Substitutions in a minibinder against an ASCH domain protein

The target is an ASCH domain-containing protein from Hyphomicrobiales, and the binder is a helical miniprotein of 71 residues.

Target sequence: MRVISVWNPYASLLVHGHKLVETRGFPAPKGLIGQRIGIASTKIVRPEQRDAMKDPVFARYYFETNLPRDIEELPNGYLLGTVLLHSCEPISEEDLEDVTEEEKVYGWWTEGRYAWRVREPDAFDDPVPVRGAQGIWTLPDAVVLPFPRTQAA

Starting binder: QPASLLDTPEARERVRRLAEELLRRRAAGEPFDPQDVEDVVAIVAAALGLPPSDYTPEEQEEILRAWLRRQ

This is the structural model for those sequences.
């Protein structure tokens, strides 16, 4: 299974279905479109992550999720679950007009970046500890999942 | 494999352009998404034969510059 590393709280927001678009400066590999991908939270919590959680607009939406408000209480360094990578498009001016305030505060919405649109979030009841890496990587076969390893069709 | 994202001249040029832009923004103090640096570093590190890792900001810059010099 292919996995993408995402900073908390954004990783948790994706697998719990509160965040439907991951914004990146690089397009998703074509082979991942239409596939389920794993979402892994990074282990080291950076100051930028803590600063983002202090933003009043972010906090207004985040508090309604009932996720832990202290980032140290989120699972950091874990495979949190999976999402279906539905599509990936360059962010257009029309997207900027249509995107919700919640998605804006959960992402980085500028033209020329890419919208990785996800569906069918599946948060594991028990997140799996992983020795992750930055970016996109392949989950080692030895890691036990709550479901059989198959490529989503 | 992150290195497979460099299989075509078009893919390599996209990565080169993004790496240069991210380094320029960092040096200029302009806003950028740190996760974009992590994405590009993972691709580039694999191409240089380096292991997947949680690289420090200093290591990320060294990896990007080393790869760009070879382009």
């Amino acid at each position: 299974m292919r996995v993408i590393s995402v900073w908390n709280p954004y990783a948790s927001l994706l697998v719990h279905g509160h965040k439907l678009v991951e914004t990146r400066g690089f397009p998703a590999p074509k082979g991942l479109i239409g596939q389920r991908i794993g979402i892994a939270s990074t282990k080291i919590v950076r100051p930028e992550q803590r600063d983002a959680m202090k933003d009043p607009v972010f906090a207004r939406y985040y508090f309604e999720t009932n996720l832990p408000r202290d980032i140290e209480e989120l699972p950091n360094g874990y495979l949190l679950g999976t999402v279906l990578l539905h599509s990936c498009e360059p962010i257009s001016e029309e997207d900027l007009e249509d995107v919700t305030e919640e998605e804006k505060v959960y992402g980085w919405w500028t033209e020329g970046r890419y919208a990785w649109r996800v569906r069918e979030p599946d948060a594991f009841d028990d997140p799996v500890p992983v020795r992750g890496a930055q970016g996109i990587w392949t989950l080692p076969d030895a890691v036990v999942l709550p479901f059989p390893r198959t490529q989503a069709a | 494999q992150p290195a497979s994202l460099l299989d075509t001249p078009e893919a390599r040029e996209r990565v080169r352009r993004l790496a240069e832009e991210l380094l320029r923004r960092r040096a200029a103090g302009e806003p950028f998404d740190p996760q974009d640096v992590e994405d590009v570093v993972a691709i580039v590190a694999a191409a240089l034969g380096l292991p997947p890792s949680d690289y420090t900001p200093e290591e990320q810059e060294e990896i990007l510059r080393a790869w760009l010099r070879r382009q």

The site consists largely of target loops and strands, with aromatic side chains (Trp7, Phe26, Trp108), arginines (Arg24, Arg46, Arg113) and Gln134. All structures and binding effects here are computed predictions, not experimental measurements. Every substitution is in the binder, and each design is compared with the baseline, the best design up to that point.

1. With Ser4Glu/Glu38Gln, is predicted binding tightened or loosened? Ser4, in the first helix, has no lasting contact, while Glu38, in the third, hydrogen-bonds to target Trp7 and lies against target Gln134. Loosened, by the look of it. Glu4 forms a salt bridge with target Arg2 and Gln38 keeps the old contacts, but binder Gln35 loses touch with target Arg24. Neither substitution can be singled out from this pair.

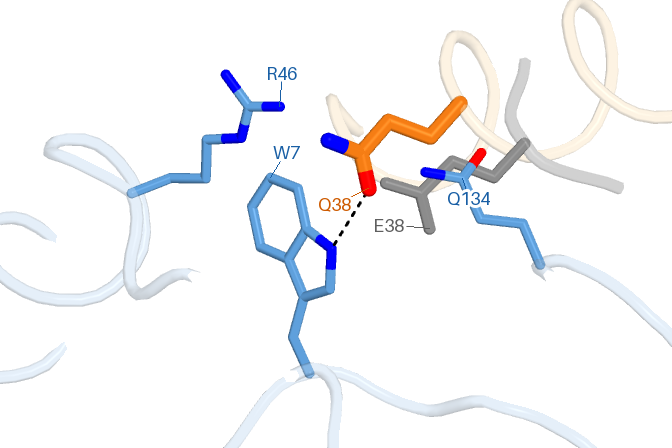
Glu38Gln near target Trp7, Arg46 and Gln134, with the old side chain gray, the new one orange and target residues blue. Throughout, dashed lines are the polar contacts of just the one model drawn; a bond that most other predictions lack is treated as absent in the text.

2. How would binding shift if the binder took on Asp39Ala? Asp39, in the third helix, makes a salt bridge with target Arg24. It is predicted to strengthen, and Ala39 enters the baseline. Alanine rests against target Phe26, and binder Glu38 takes over from Asp54 in pairing with target Arg46. Burying a carboxylate beside an aromatic ring may cost more than the salt bridge repays.

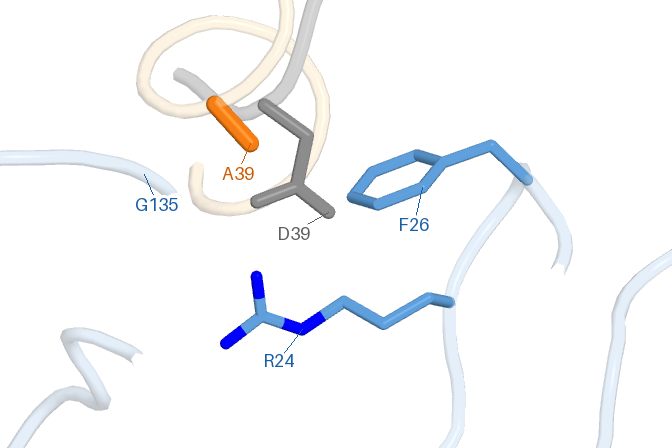
Asp39Ala beside target Arg24, Phe26 and Gly135.

3. If the baseline acquires Gln35Arg/Glu38Gly, which way does predicted binding move? Both third-helix residues hydrogen-bond to target Trp7, Gln35 through that residue's backbone, and Glu38 also pairs with target Arg46. Sharply downward, most likely. The variant cannot be placed reliably on the target. Arginine brings positive charge to an arginine-rich site and glycine tends to destabilize helices, so either could be responsible.

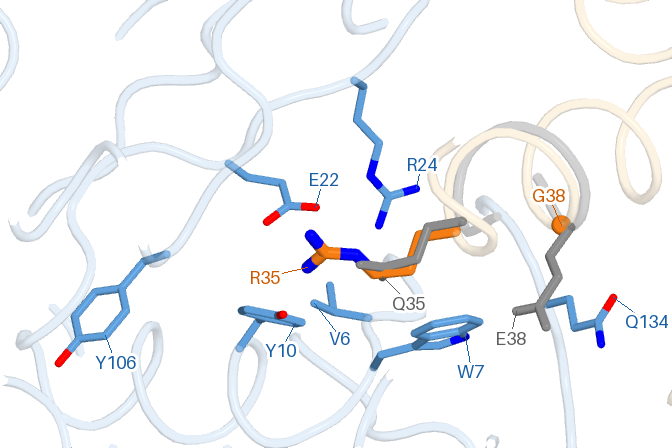
Gln35Arg/Glu38Gly laid onto the earlier pose, near target Trp7, Tyr10, Arg24 and Gln134.

4. Would you agree that Ser4Glu alone makes a better binder? Ser4 only grazes target Arg2 and Pro29. The prediction disagrees: it is about equal, and the baseline stands. Glu4 does pair with target Arg2, but a salt bridge at the rim probably gains little over contact with water. This hints that Gln38 was the liability in design 1, although the baseline has since changed.

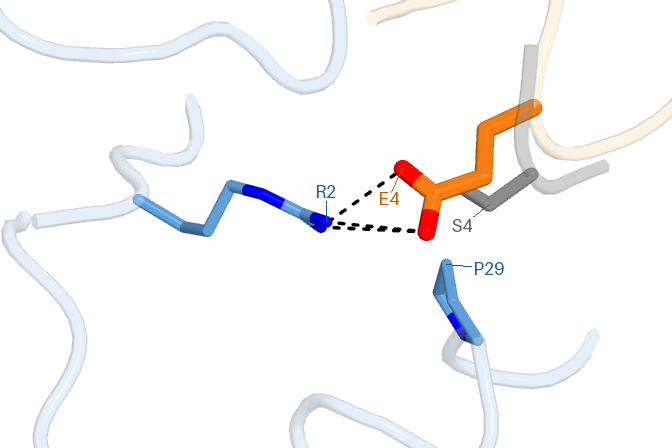
Ser4Glu with target Arg2 and Pro29.

5. Does Arg14Tyr/Asp54Thr improve on the baseline? Arg14, in the second helix, leans on target Pro27; Asp54, in a loop, touches target Ile44 and hydrogen-bonds to target Gln134. No, predicted binding declines steeply. Tyr14 reaches target Phe26 as well as Pro27, while Thr54 stays by Ile44 without the hydrogen bond. Losing that bond or the acidic charge may hurt, but so may the tyrosine.

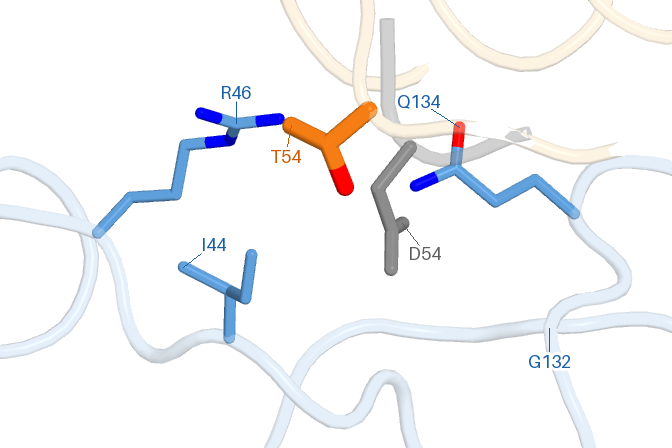
Asp54Thr among target Ile44, Arg46 and Gln134.

6. Is binding preserved with Val15Met? In the current baseline, Val15 of the second helix makes no consistent contact with the target. Preserved and improved, the model suggests, so Met15 joins Ala39 in the baseline. Methionine reaches target Phe26, and binder Ile43 also settles against that ring. The longer, flexible side chain plausibly fills nonpolar space that valine leaves open.

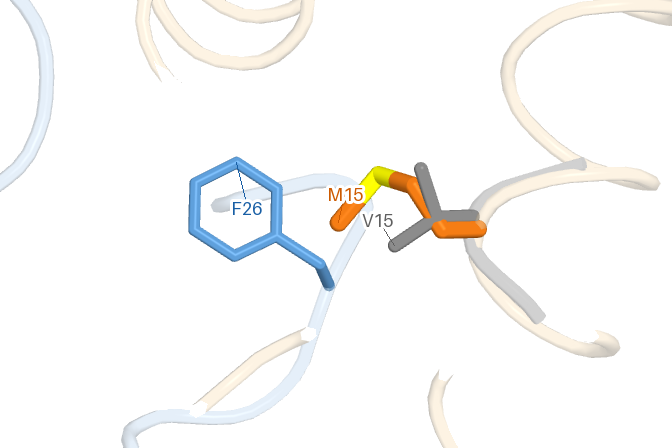
Val15Met next to target Phe26.

7. With Met15 in place, does Ser4Glu tighten or loosen predicted binding? Ser4 here just brushes target Pro29. Seemingly neither, and the baseline keeps serine. Glu4 again bridges to target Arg2 and now also lies against Pro29, but these peripheral contacts appear to add little.

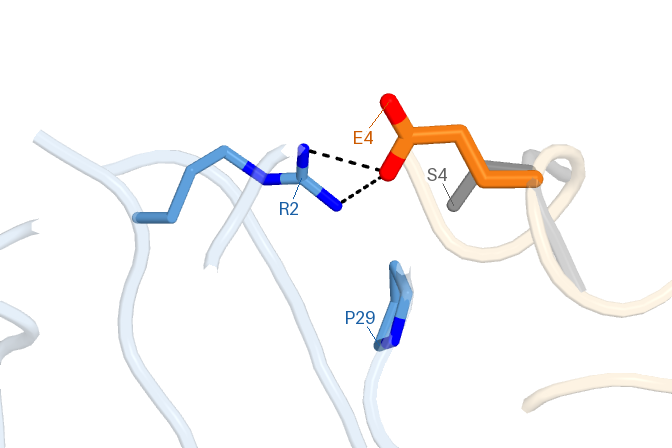
Ser4Glu beside target Arg2 and Pro29.

8. How would binding shift with Asp33Leu? Asp33, in the loop just before the third helix, sits against target Trp108 and forms a salt bridge with target Arg113. It would likely weaken greatly, and no dependable bound arrangement emerges. Leucine cannot balance the arginine's charge. Aspartate also often caps the start of a helix, so the binder's own shape may suffer.

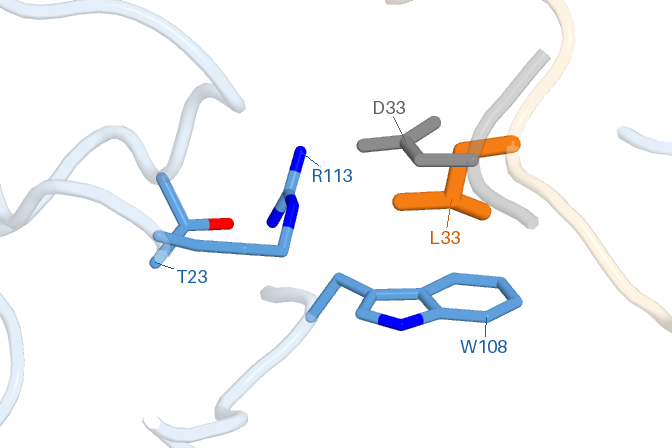
Asp33Leu laid onto the earlier pose, near target Thr23, Trp108 and Arg113.

9. Suppose the baseline acquires Leu18Arg: where does predicted binding go? Leu18, in the second helix, covers target Gly25 and Phe26. Far downward, most likely. The model finds no convincing placement for the binder. A long, charged side chain presumably fits poorly on this nonpolar patch, where it would have to shed water.

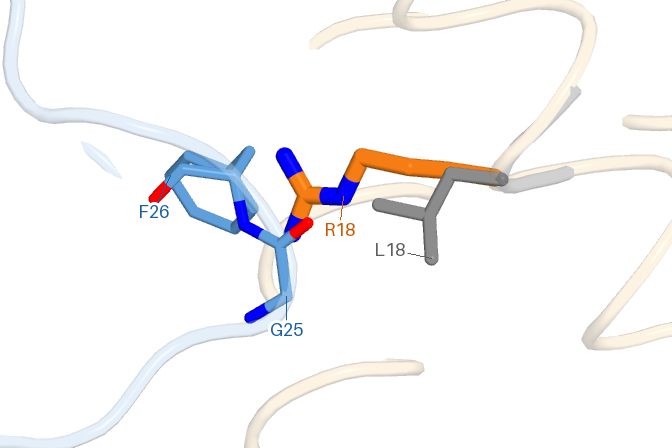
Leu18Arg laid onto the earlier pose, by target Gly25 and Phe26.

10. Someone claims that Ala39Ile/Asp54Asn binds better; agree or disagree? Ala39 touches target Phe26, and Asp54 meets target Ile44 and hydrogen-bonds to target Gln134. Disagree, as it is predicted to bind much worse. Ile39 contacts target Arg24 and Phe26, but binder Met15 and Ile43 come away from the ring, which suggests crowding. Asn54 loses the hydrogen bond, as Thr54 did, so both substitutions are suspects.

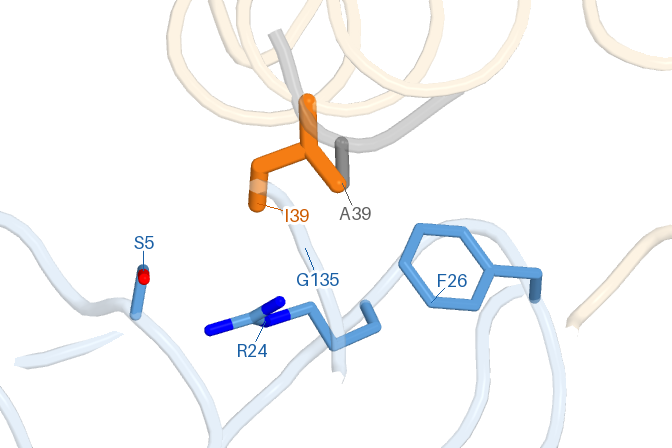
Ala39Ile among target Arg24, Phe26 and Gly135.

11. Compared with the baseline, does Leu5Ser improve binding? Leu5, in the first helix, rests on target Phe26 and Pro29. No, predicted binding is on a par, and leucine stays. Ser5 only skims those residues and target Ile136, while binder Arg14 picks up target Tyr114. Leucine apparently contributes little here, or the new contact offsets its loss.

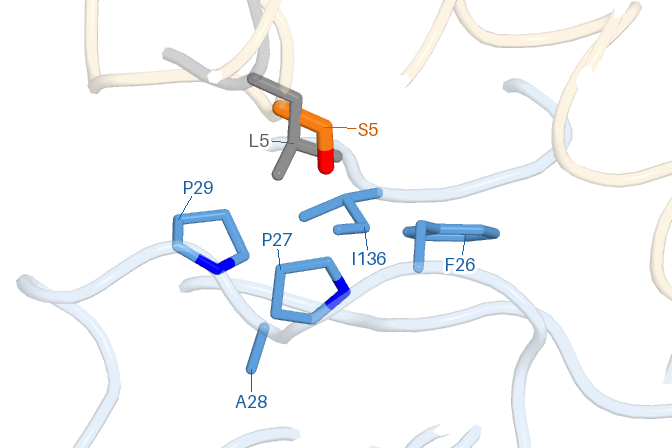
Leu5Ser near target Phe26, Pro29 and Ile136.

12. Is binding preserved in Glu30Gln/Ala39Asp? Glu30, in a loop, has no regular partner on the target, and Ala39 touches target Phe26. No, it is predicted to be heavily reduced. Gln30 likewise makes no lasting contact. Asp39 restores the salt bridge to target Arg24 but lies against Phe26, and binder Asp54 loses its hydrogen bond to target Gln134. Given design 2, aspartate is the likelier cause, though Gln30 may contribute.

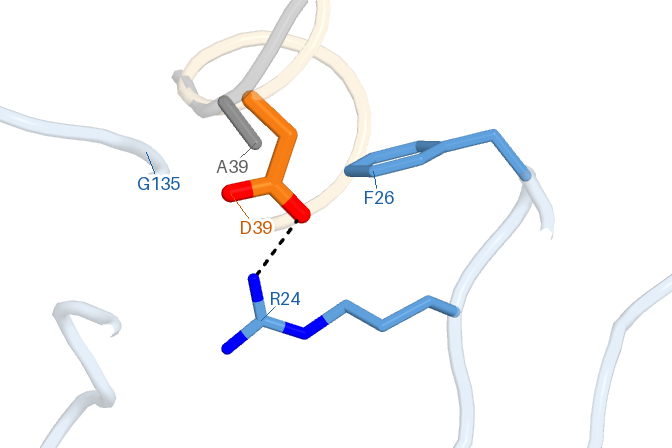
Ala39Asp with target Arg24, Phe26 and Gly135.

13. Does Asp33Val/Ala39Glu tighten or loosen the modelled interaction? Asp33 engages target Trp108 and Arg113, and Ala39 meets target Phe26. It loosens it, by the look of things, and the binder docks differently. Val33 moves to target Tyr10, Tyr106 and Gly107. Glu39, still by Phe26, pairs with target Arg113 and hydrogen-bonds to the backbone of target Gly25. The arginine seems to draw in a replacement acid, at the expense of the original fit.

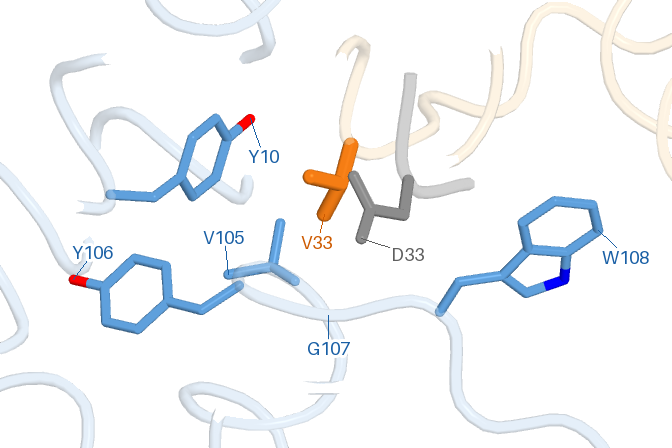
Asp33Val near target Tyr10, Tyr106, Gly107 and Trp108, with the old binder laid onto the new pose.

14. What would Gln35Glu do to binding? Gln35 lies against target Trp7 and hydrogen-bonds to its backbone. Predicted binding would probably weaken a great deal. The binder shifts, leaving Glu35 without a stable contact. Glutamate is nearly the same shape as glutamine but cannot donate a hydrogen bond, so the neutral amide is probably what this spot needs.

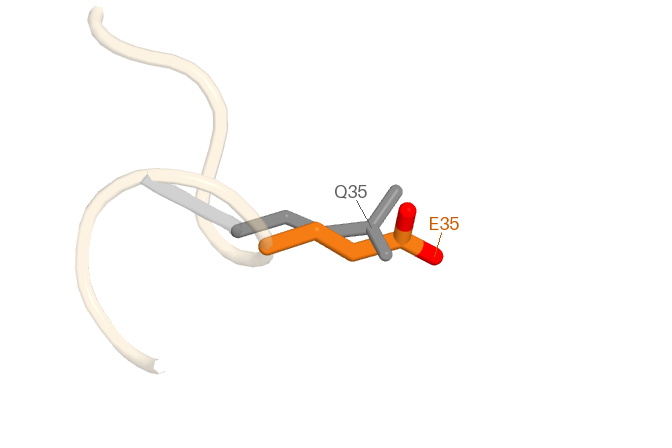
Gln35Glu with the old binder laid onto the new pose and no target residue close enough to draw.

15. If the baseline acquires Pro2Trp, which direction does predicted binding take? Pro2, at the start of the first helix, touches target Ile136. Probably neither; it stays flat, and proline is retained. Trp2 spreads across target Arg2, Pro29, Leu32, Ile136 and Trp137, hydrogen-bonding to the last one's backbone. However, binder Met15 leaves target Phe26 and binder Glu38 loses target Arg46, so gains at the edge may be cancelled elsewhere.

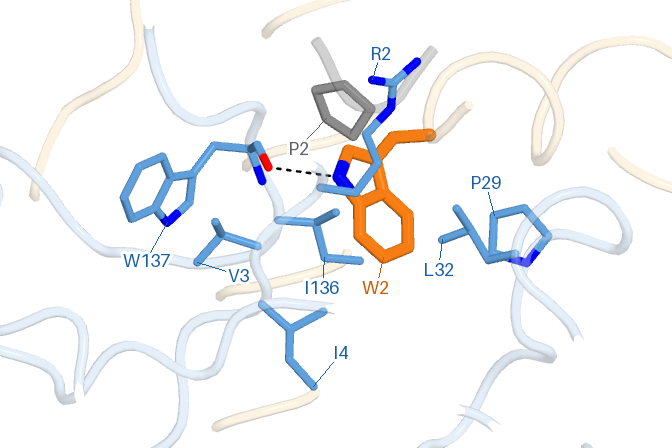
Pro2Trp among target Arg2, Pro29, Leu32, Ile136 and Trp137.

16. Is it fair to claim that Ser4Glu/Leu5Phe beats the baseline? Ser4 lightly touches target Pro29, and Leu5 sits on target Phe26 and Pro29. Yes, it is predicted to bind better, and both substitutions are carried forward. Glu4 pairs with target Arg2, while Phe5 keeps leucine's contacts and extends to target Trp116 and Ile136. Since Ser4Glu alone made no difference on this baseline, the gain probably comes from the ring filling a hydrophobic hollow, perhaps with help from Glu4.

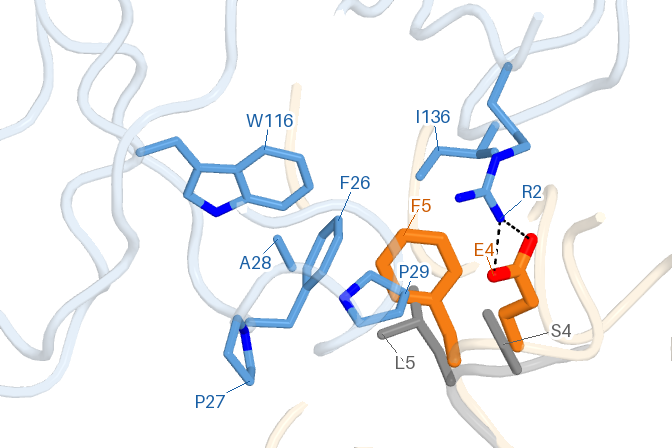
Ser4Glu/Leu5Phe with target Arg2, Phe26, Pro29, Trp116 and Ile136.

17. Does Arg14Met improve binding over the baseline? Arg14 now stretches along target Pro27 and Tyr114. No, predicted binding declines, so arginine stays. Met14 touches target Phe26 and Pro27 but not Tyr114. Like Tyr14 earlier, it favors the phenylalanine, and arginine's reach or charge may be more useful here than extra nonpolar contact.

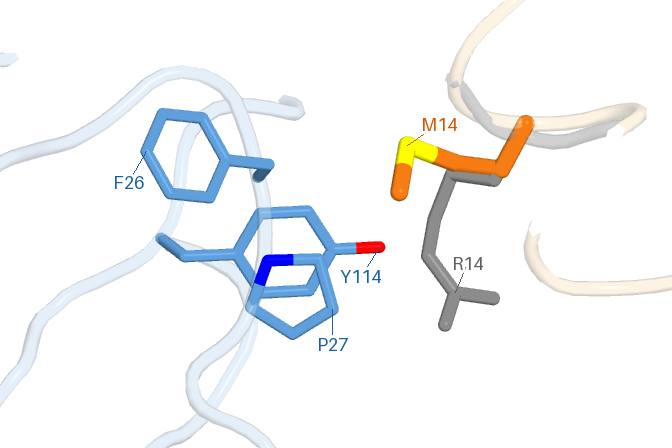
Arg14Met near target Phe26, Pro27 and Tyr114.

18. Is binding preserved with Glu38Leu? Glu38 hydrogen-bonds to target Trp7 and forms a salt bridge with target Arg46. Yes, in the model it is essentially preserved, and the baseline is unchanged. Leu38 nestles against target Trp7, Arg46 and Gln134, so nonpolar contact seems to make up for the polar bonds. Charge is apparently optional here, which leaves the decline with Gln38 in design 1 unexplained.

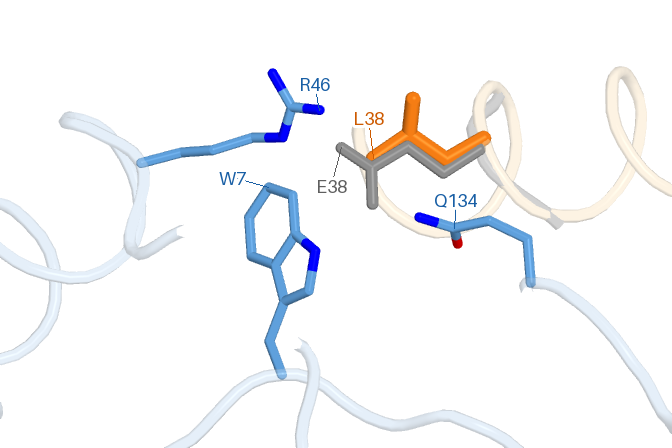
Glu38Leu among target Trp7, Arg46 and Gln134.

The best overall is design 16, which carries Ser4Glu/Leu5Phe/Val15Met/Asp39Ala. It is predicted to bind far better than the starting binder, and its interface is modelled with confidence.

Final binder: QPAEFLDTPEARERMRRLAEELLRRRAAGEPFDPQDVEAVVAIVAAALGLPPSDYTPEEQEEILRAWLRRQ

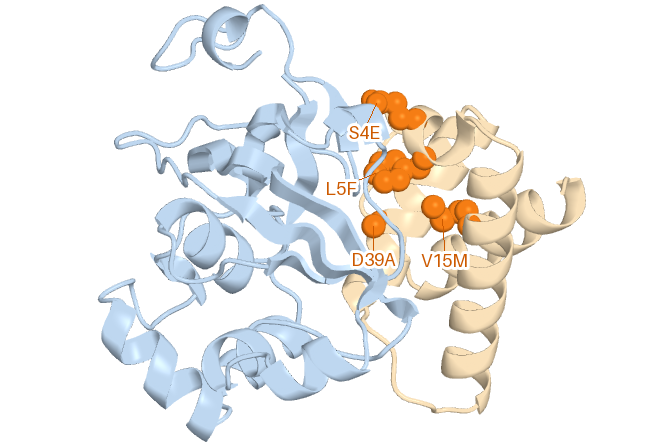
The final complex, with the target pale blue, the binder pale orange and side chains that differ from the start as orange spheres.

What does this target want from a binder? The predictions favor a close-fitting nonpolar cover over target Phe26: aromatic Phe5, flexible Met15, hydrophobic Leu18 and small Ala39, alongside Val40 and Ile43. Around that patch, they favor acidic Asp33 facing target Arg113, the amide of Gln35 at target Trp7, and Arg14 along target Pro27 and Tyr114. Binder Asp36 also pairs with target Arg113 but is untested. Asp54 is prudent to keep, although its replacements come only in pairs and the final model lacks its hydrogen bond to target Gln134. Position 38 accepts glutamate or leucine, while new contacts from positions 2 and 4 bring no clear gain alone.

The predictions argue against charge at position 18, an acid or probably extra bulk at 39, a hydrophobic residue at 33, and a charged replacement for Gln35. They favor filling the space around target Phe26 without crowding it, while keeping the polar anchors in place.